Engineer: The target is a Type I restriction enzyme HsdR N-terminal domain-containing protein from Bacteroidota.

Target sequence: MNGDGATLDLPDHGLKTKHGPDGPLVFDPARRKWVALTPEEWVRQHFLAHLVYDLGCPLALIGVEQSLRLNGRAKRADIVVHDREGSPLLLVECKAPGVRLDRSVFEQAARYNVVFHVRYLIVTNGRTHYCCLVDHEQGAVTFLPRLPDYATMGSARA

Starting minibinder: MEVIERLFEALRKEKEESPESKEFIDETIEILENVQEAVEKGVFDEELKRNLQILRFFLAILFGLENPENEVLKDMDRLMRIVEEMDRESQ

Here is the predicted structure of the unmutated complex.
């Protein structure tokens, strides 16, 4: 655990942590492995749990830290949720709790979305969350007051 | 095309005013350059359509988050209509 007492505006679903040889670890159930517990990873894992337990996203349809290429640079998308047909539906960009969420965070999420082409885009630092509905045909962005549950996200794809 | 030049000017100005967004703006400029080249060559394919959609999305992030009626987005919408008309006439 990072130890800074990072209090998040996300439910506590009892994340598994332990001490490893190079520092604290957290268990990532999507990748089925222990990963370094950084402040950003703490947010990512809390948000992953929120997606699964609070919003009903099937864990099997969630990819965490998926590798991609963007302008010749290797990048990783934080969380990608897929619909029941296997298409990317939601992208979450996670930042450490102390990071202010401004336009630059949306810029990063937008770049990843070139690859994933999702309808829902989230940027979060675990305390503040911004939710966007993206209309790719028109290139439009609409802010939502909160992320809908998985069933609603899937039905809005009609 | 005048609308494309206005979009370049808006991006260059935003780059000077927002150095923290330099990389994203450079990527947006590159997309606009690809659009310009395709239009100049009369190549109206799926790649151009995708680049226009990505360009519109990136411009919405840069200029439209707090002001959806931003003149840059109106210019982008105008460009999309012009390209659609050019594509139809080339059929």
């Amino acid at each position: 655990m990072n130890g800074d007492g990072a209090t998040l505006d996300l439910p506590d679903h009892g994340l598994k942590t332990k001490h490893g040889p190079d520092g604290p670890l957290v268990f990532d159930p999507a990748r089925r492995k222990w990963v370094a517990l950084t402040p950003e990873e703490w947010v990512r894992q809390h948000f992953l749990a929120h997606l699964v337990y609070d919003l009903g996203c099937p864990l099997a349809l969630i990819g965490v830290e998926q590798s991609l290429r963007l302008n010749g640079r290797a990048k990783r998308a934080d969380i990608v949720v897929h619909d029941r047909e296997g298409s990317p539906l939601l992208l979450v960009e996670c930042k450490a709790p102390g990071v202010r969420l401004d336009r630059s965070v949306f810029e990063q999420a937008a770049r990843y979305n070139v690859v994933f082409h999702v309808r829902y885009l989230i940027v979060t630092n675990g305390r503040t969350h911004y939710c966007c509905l993206v209309d790719h045909e028109q290139g439009a962005v609409t802010f939502l007051p909160r992320l809908p549950d998985y069933a609603t996200m899937g039905s809005a794809r009609a | 095309m005048e609308v494309i030049e206005r979009l370049f000017e808006a991006l260059r100005k935003e780059k000077e005013e927002s150095p923290e967004s330099k990389e994203f703006i450079d990527e947006t400029i590159e997309i606009l350059e690809n659009v310009q080249e395709a239009v100049e060559k009369g190549v109206f394919d799926e790649e151009l359509k995708r680049n226009l959609q990505i360009l519109r999305f990136f411009l919405a992030i840069l200029f439209g988050l707090e002001n959806p009626e931003n003149e840059v987005l109106k210019d982008m919408d105008r460009l999309m209509r012009i390209v659609e008309e050019m594509d139809r006439e080339s059929q």

Analyst: Every structure and binding outcome here comes from prediction, not measurement.

Engineer: Is the binder variant Q53R+F57Y worth pursuing for binding?

Analyst: Yes, it is predicted to bind better and becomes the parent. Y57 keeps the phenylalanine's packing against target A110, V134 and V141, adds G139 and N113, and hydrogen bonds to N113. R53 rests against target E137, as the glutamine does. Tyrosine's hydroxyl plausibly suits the polar rim of this greasy patch, but the pair doesn't separate the two effects.

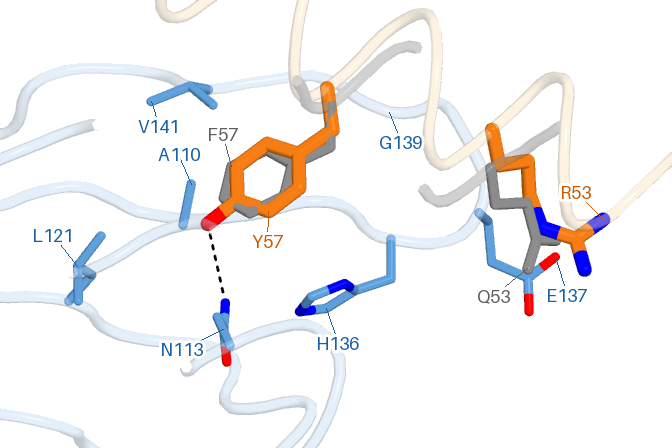
F57Y and Q53R, with old side chains gray, new ones orange, and target residues including A110, N113, E137 and V141 blue. Only one of the repeated predictions is pictured each time, with dashes for its possible hydrogen bonds; the text follows the consensus of the predictions, so the two can differ.

Engineer: Briefly, what does S18D+F24I+R53S+A60I do to binding?

Analyst: It severely impairs predicted binding, leaving no reliable pose. In the parent, S18 hydrogen bonds to target R103, F24 lies against target E107, A110 and R111, and A60 only grazes the target. Losing the ring or crowding position 60 could be responsible.

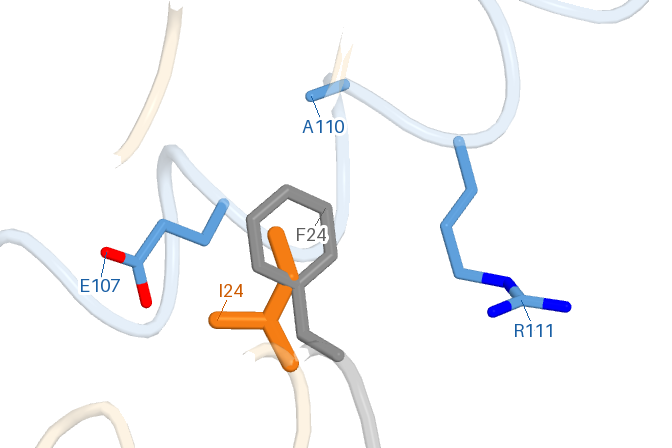
F24I beside target E107, A110 and R111.

Engineer: Does I61Q+L65W improve binding?

Analyst: No, predicted binding is far worse, and the binder's placement is uncertain. The parent's I61 and L65 both meet target F106, with L65 also reaching R103 and F143. A polar amide and a bulky indole together may fit this aromatic patch poorly.

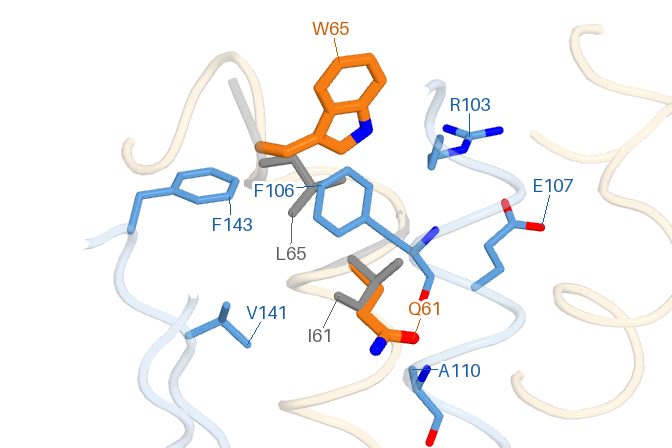
I61Q and L65W, overlaid on the parent's pose, near target R103, F106 and F143.

Engineer: Does S21N+E23W+E27H+L62Y bring stronger binding than the parent's?

Analyst: No, modelled binding weakens sharply, with no dependable arrangement to inspect. The parent's E23 forms salt bridges with target R73 and R111, and its E27 with R111, so removing both acids probably costs attraction. Binder S21 and L62 both engage target R103, which may also be disturbed.

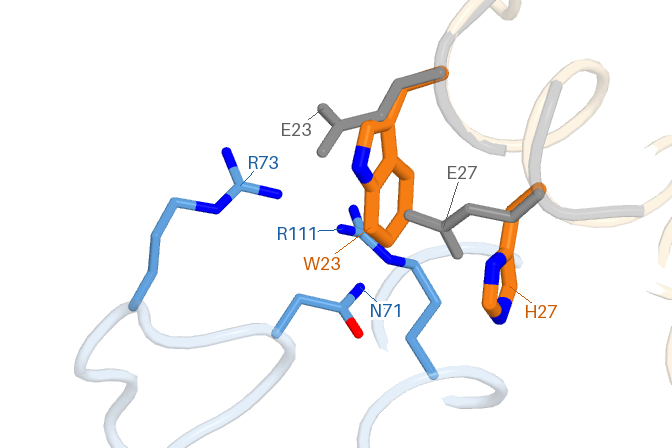
E23W and E27H, overlaid on the parent's pose, near target N71, R73 and R111.

Engineer: Is binding worse or better with F24W+I54D+R56Y+I61L?

Analyst: Much worse in the prediction, which settles on no clear pose. I54D puts a charge where the parent has hydrophobic contact with target V114, and R56Y replaces a hydrogen bond donor to the backbone of target G139. Either could hurt, as could reshaping the packing at binder positions 24 and 61.

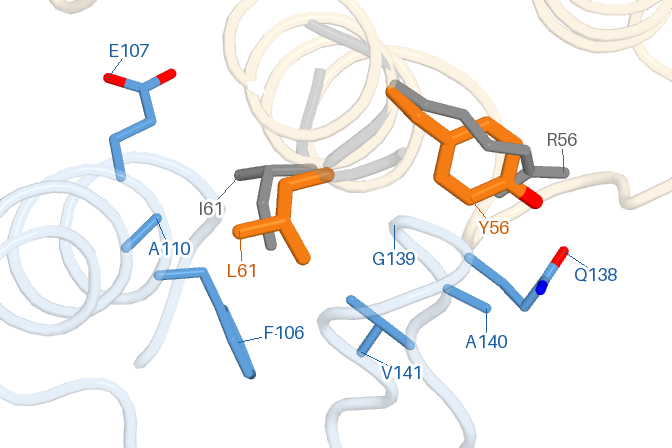
R56Y and I61L, overlaid on the parent's pose, near target F106, E107 and G139.

Engineer: Is E23Q+F24I+R56K+F58P harmful or helpful to the complex?

Analyst: It is predicted to be very harmful, and the new contacts can't be trusted. The parent's F58 covers target A110 and V114 from the binder's third helix, which proline may distort. The binder also gives up E23's charge and F24's ring, so the blame can't be assigned.

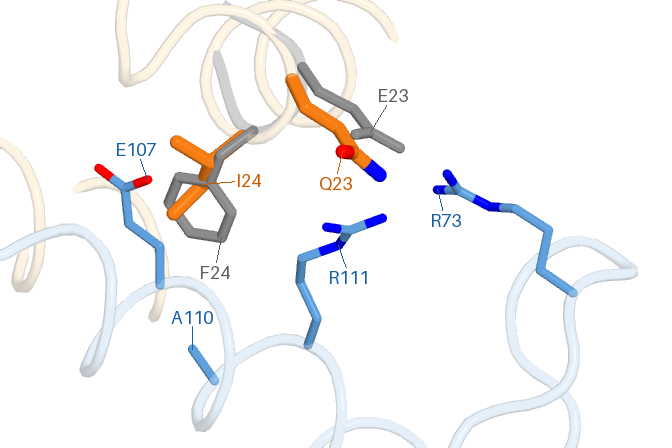
F24I and E23Q, overlaid on the parent's pose, near target R73, A110 and R111.

Engineer: Is S21E+E23D+E27M+L65R worth pursuing?

Analyst: No, it is expected to bind far worse and has no convincing pose. The parent's S21 hydrogen bonds to target R103 and E107, and a glutamate there might repel E107. E27M removes a salt bridge to target R111, while L65R brings positive charge toward target F106 and R103.

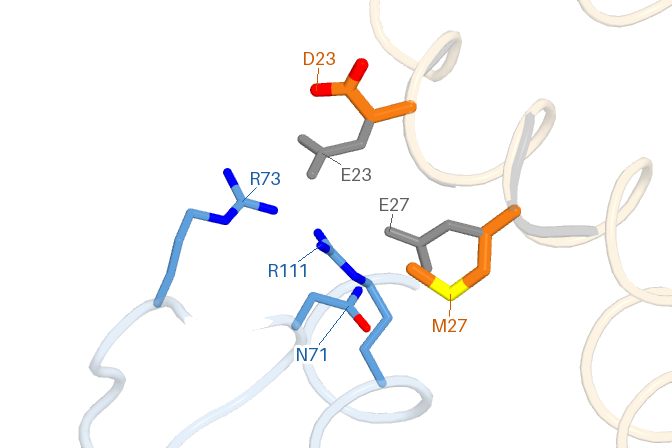
E27M and E23D, overlaid on the parent's pose, near target N71, R73 and R111.

Engineer: In brief, E23D+F24D+R53S+Y57N and binding?

Analyst: Heavily impaired in the model, with the binder's position unresolved. The parent's F24 and Y57 both lean on target A110. Swapping them for small polar residues likely strips away much buried surface, though the other mutations may contribute.

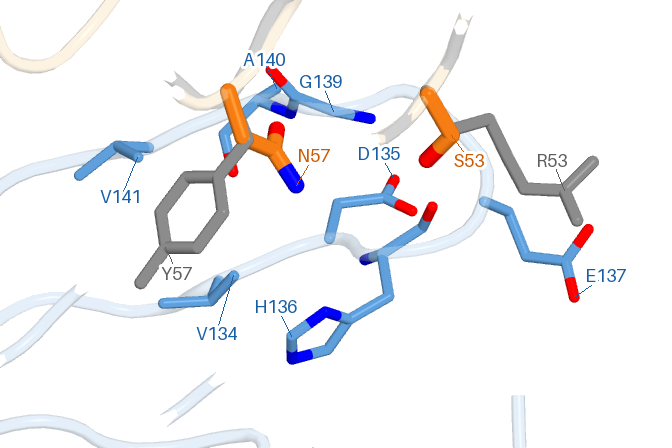
Y57N and R53S, overlaid on the parent's pose, near target V134, E137 and V141.

Engineer: Does Y57S alone improve binding?

Analyst: No, it makes predicted binding far worse, and this single change is enough to lose a credible pose. Serine keeps a hydroxyl but is presumably too short to span target A110, N113, V134 and V141 as tyrosine does. That points to the ring's bulk as important.

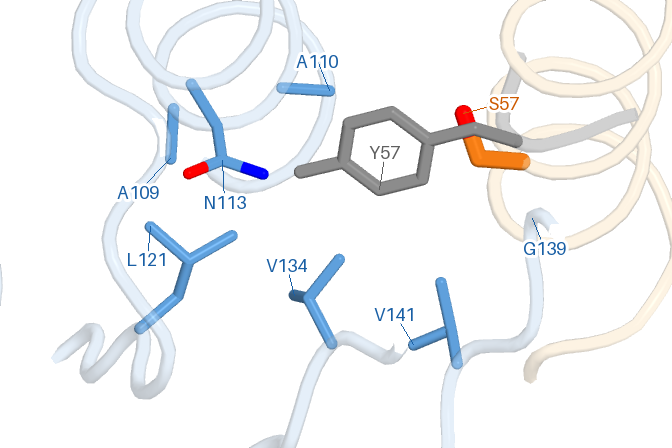
Y57S among target A110, N113, V134 and V141.

Engineer: Does I61Q by itself give stronger binding than the parent?

Analyst: No, computed binding weakens. The binder's isoleucine sits against target F106 and E107, whereas glutamine contacts A110 instead, so lost hydrophobic contact with F106 is a likely cause. The drop is smaller than with I61Q+L65W, suggesting that tryptophan adds harm in that pair.

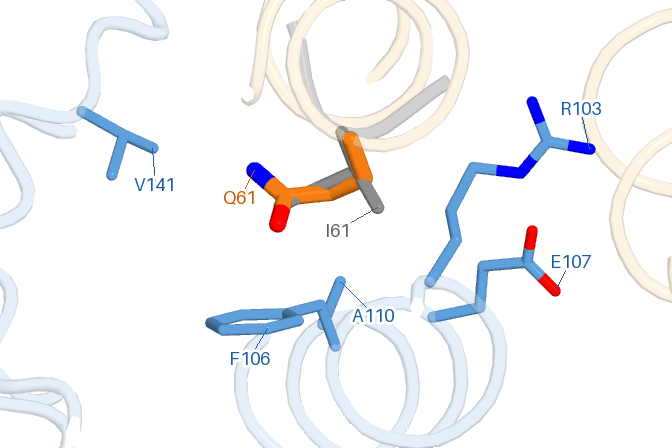
I61Q near target F106, E107 and A110.

Engineer: Is binding worse or better with E14L?

Analyst: Worse, by prediction. E14 forms a salt bridge with target R103, which leucine merely brushes, and binder S21 loses its hydrogen bond to that arginine too. The acid may hold R103 in place for its other partners.

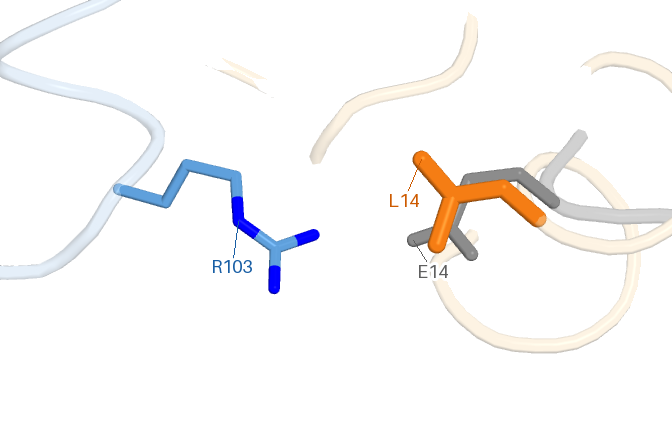
E14L beside target R103.

Engineer: Is S21Y+F24H harmful or helpful?

Analyst: It is predicted to be very harmful, with no trustworthy placement. Tyrosine may be too large for the serine's spot by target R103 and E107, and histidine offers a more polar ring than phenylalanine against target A110.

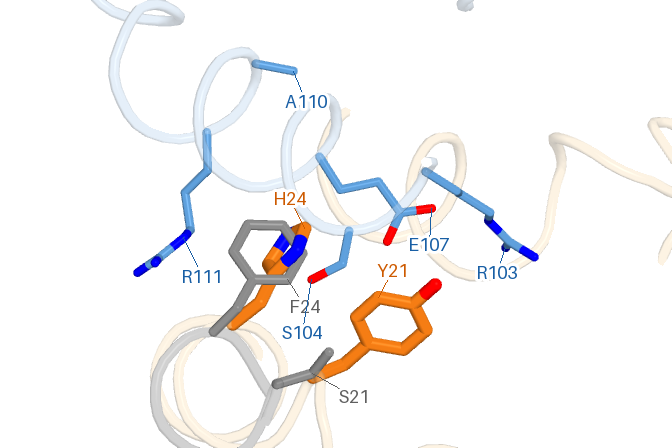
S21Y and F24H near target R103, E107, A110 and R111.

Engineer: Is I31L+V39I+N70H+S90A worth pursuing?

Analyst: Yes, it is predicted to bind better, and this design becomes the parent. None of these binder positions makes steady contact with the target before or after, so the contacts don't explain the gain.

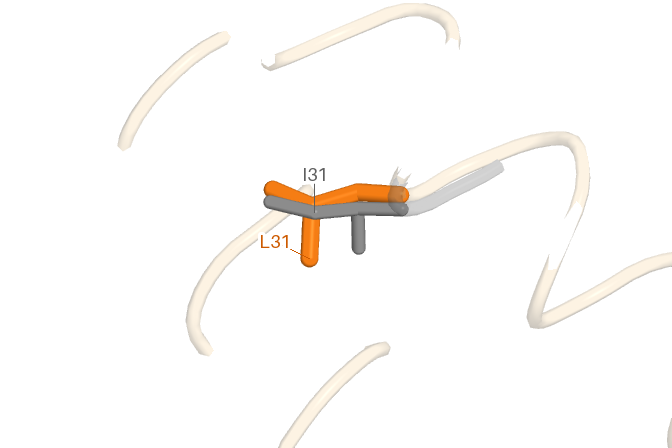
I31L in the binder, with no target residue close enough to be drawn.

Engineer: Briefly, what does R53Q do to binding?

Analyst: It improves predicted binding and is carried forward. The restored glutamine still rests against target E137 and now hydrogen bonds to its backbone, while binder E27 regains a hydrogen bond to target N71. This suggests that F57Y drives the gain from Q53R+F57Y, although the background differs.

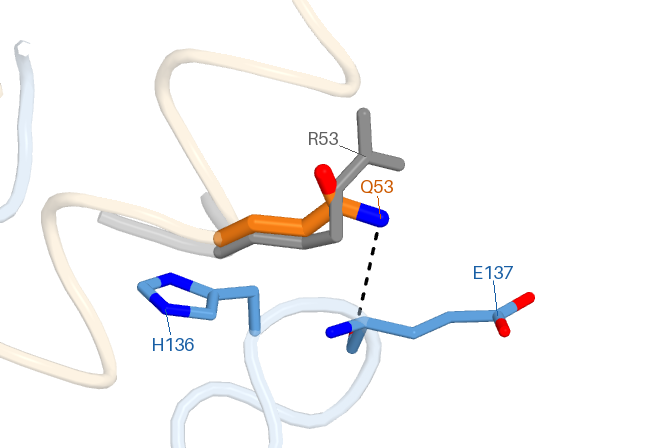
R53Q beside target H136 and E137.

Engineer: Does S18Y+R56T+F58I+L65M improve binding?

Analyst: No, modelled binding is far worse, and no firm pose emerges. The mutations put at risk S18's hydrogen bond to target R103, R56's to the target G139 backbone, and the packing of binder F58 and L65. Their separate costs are unknown.

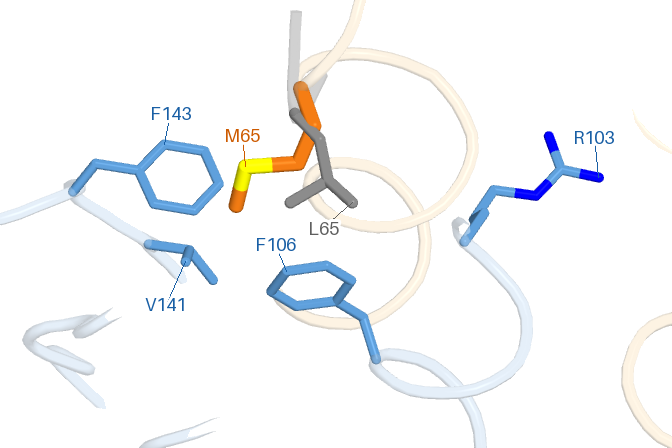
L65M, overlaid on the parent's pose, near target F106 and F143.

Engineer: Does R50L+Q53S+Y57Q+L65W bind more strongly than the parent?

Analyst: No, predicted binding weakens greatly. Q57 loses the tyrosine's contacts with target A110 and N113, and S53 bonds to the backbone of target H136 instead of E137. Binder E27 and R56 lose their hydrogen bonds to target N71 and G139. W65 touches more of the target, adding D102, R103 and Y130, but apparently cannot compensate.

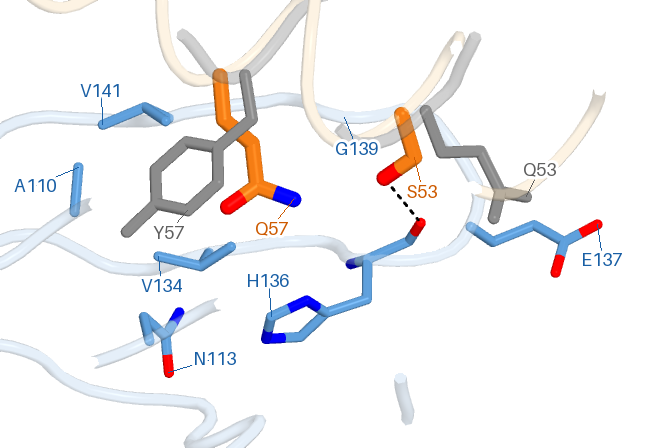
Y57Q and Q53S near target A110, N113, H136 and E137.

Engineer: Which design is best overall?

Analyst: The one with I31L+V39I+F57Y+N70H+S90A relative to the start. It is predicted to bind far better than the starting design, with a confidently modelled interface.

Final sequence: MEVIERLFEALRKEKEESPESKEFIDETIELLENVQEAIEKGVFDEELKRNLQILRYFLAILFGLENPEHEVLKDMDRLMRIVEEMDREAQ

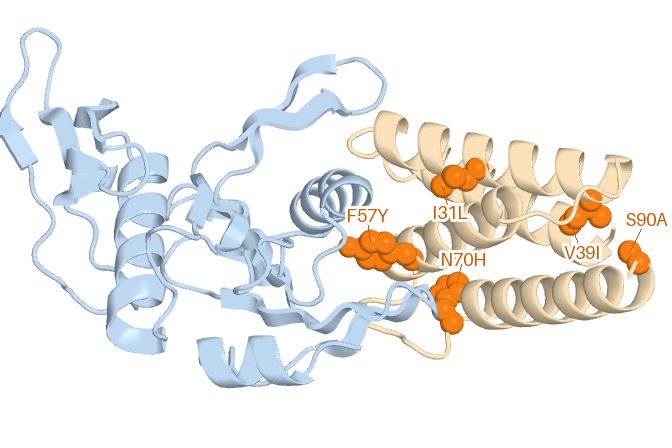
The final complex, with the target pale blue, the binder pale orange, and side chains that differ from the start as orange spheres.

Engineer: What does this target want from a binder?

Analyst: The predictions favor a hydrophobic center with polar edges. The clearest evidence supports tyrosine at binder position 57, spanning target A110, N113, V134 and V141; a hydrophobic residue at binder 61 against target F106; an acid at binder 14 for target R103; and glutamine over arginine at binder 53, beside target E137.

Combined mutations give less direct support for keeping binder F24, I54, F58, L62 and L65 as packing residues, S18 and S21 as small partners for target R103, E23 and E27 as acids facing target R111, and R56 as a donor to the target G139 backbone. The predictions disfavor shrinking the central rings, making the hydrophobic contacts polar, or replacing many interface residues at once.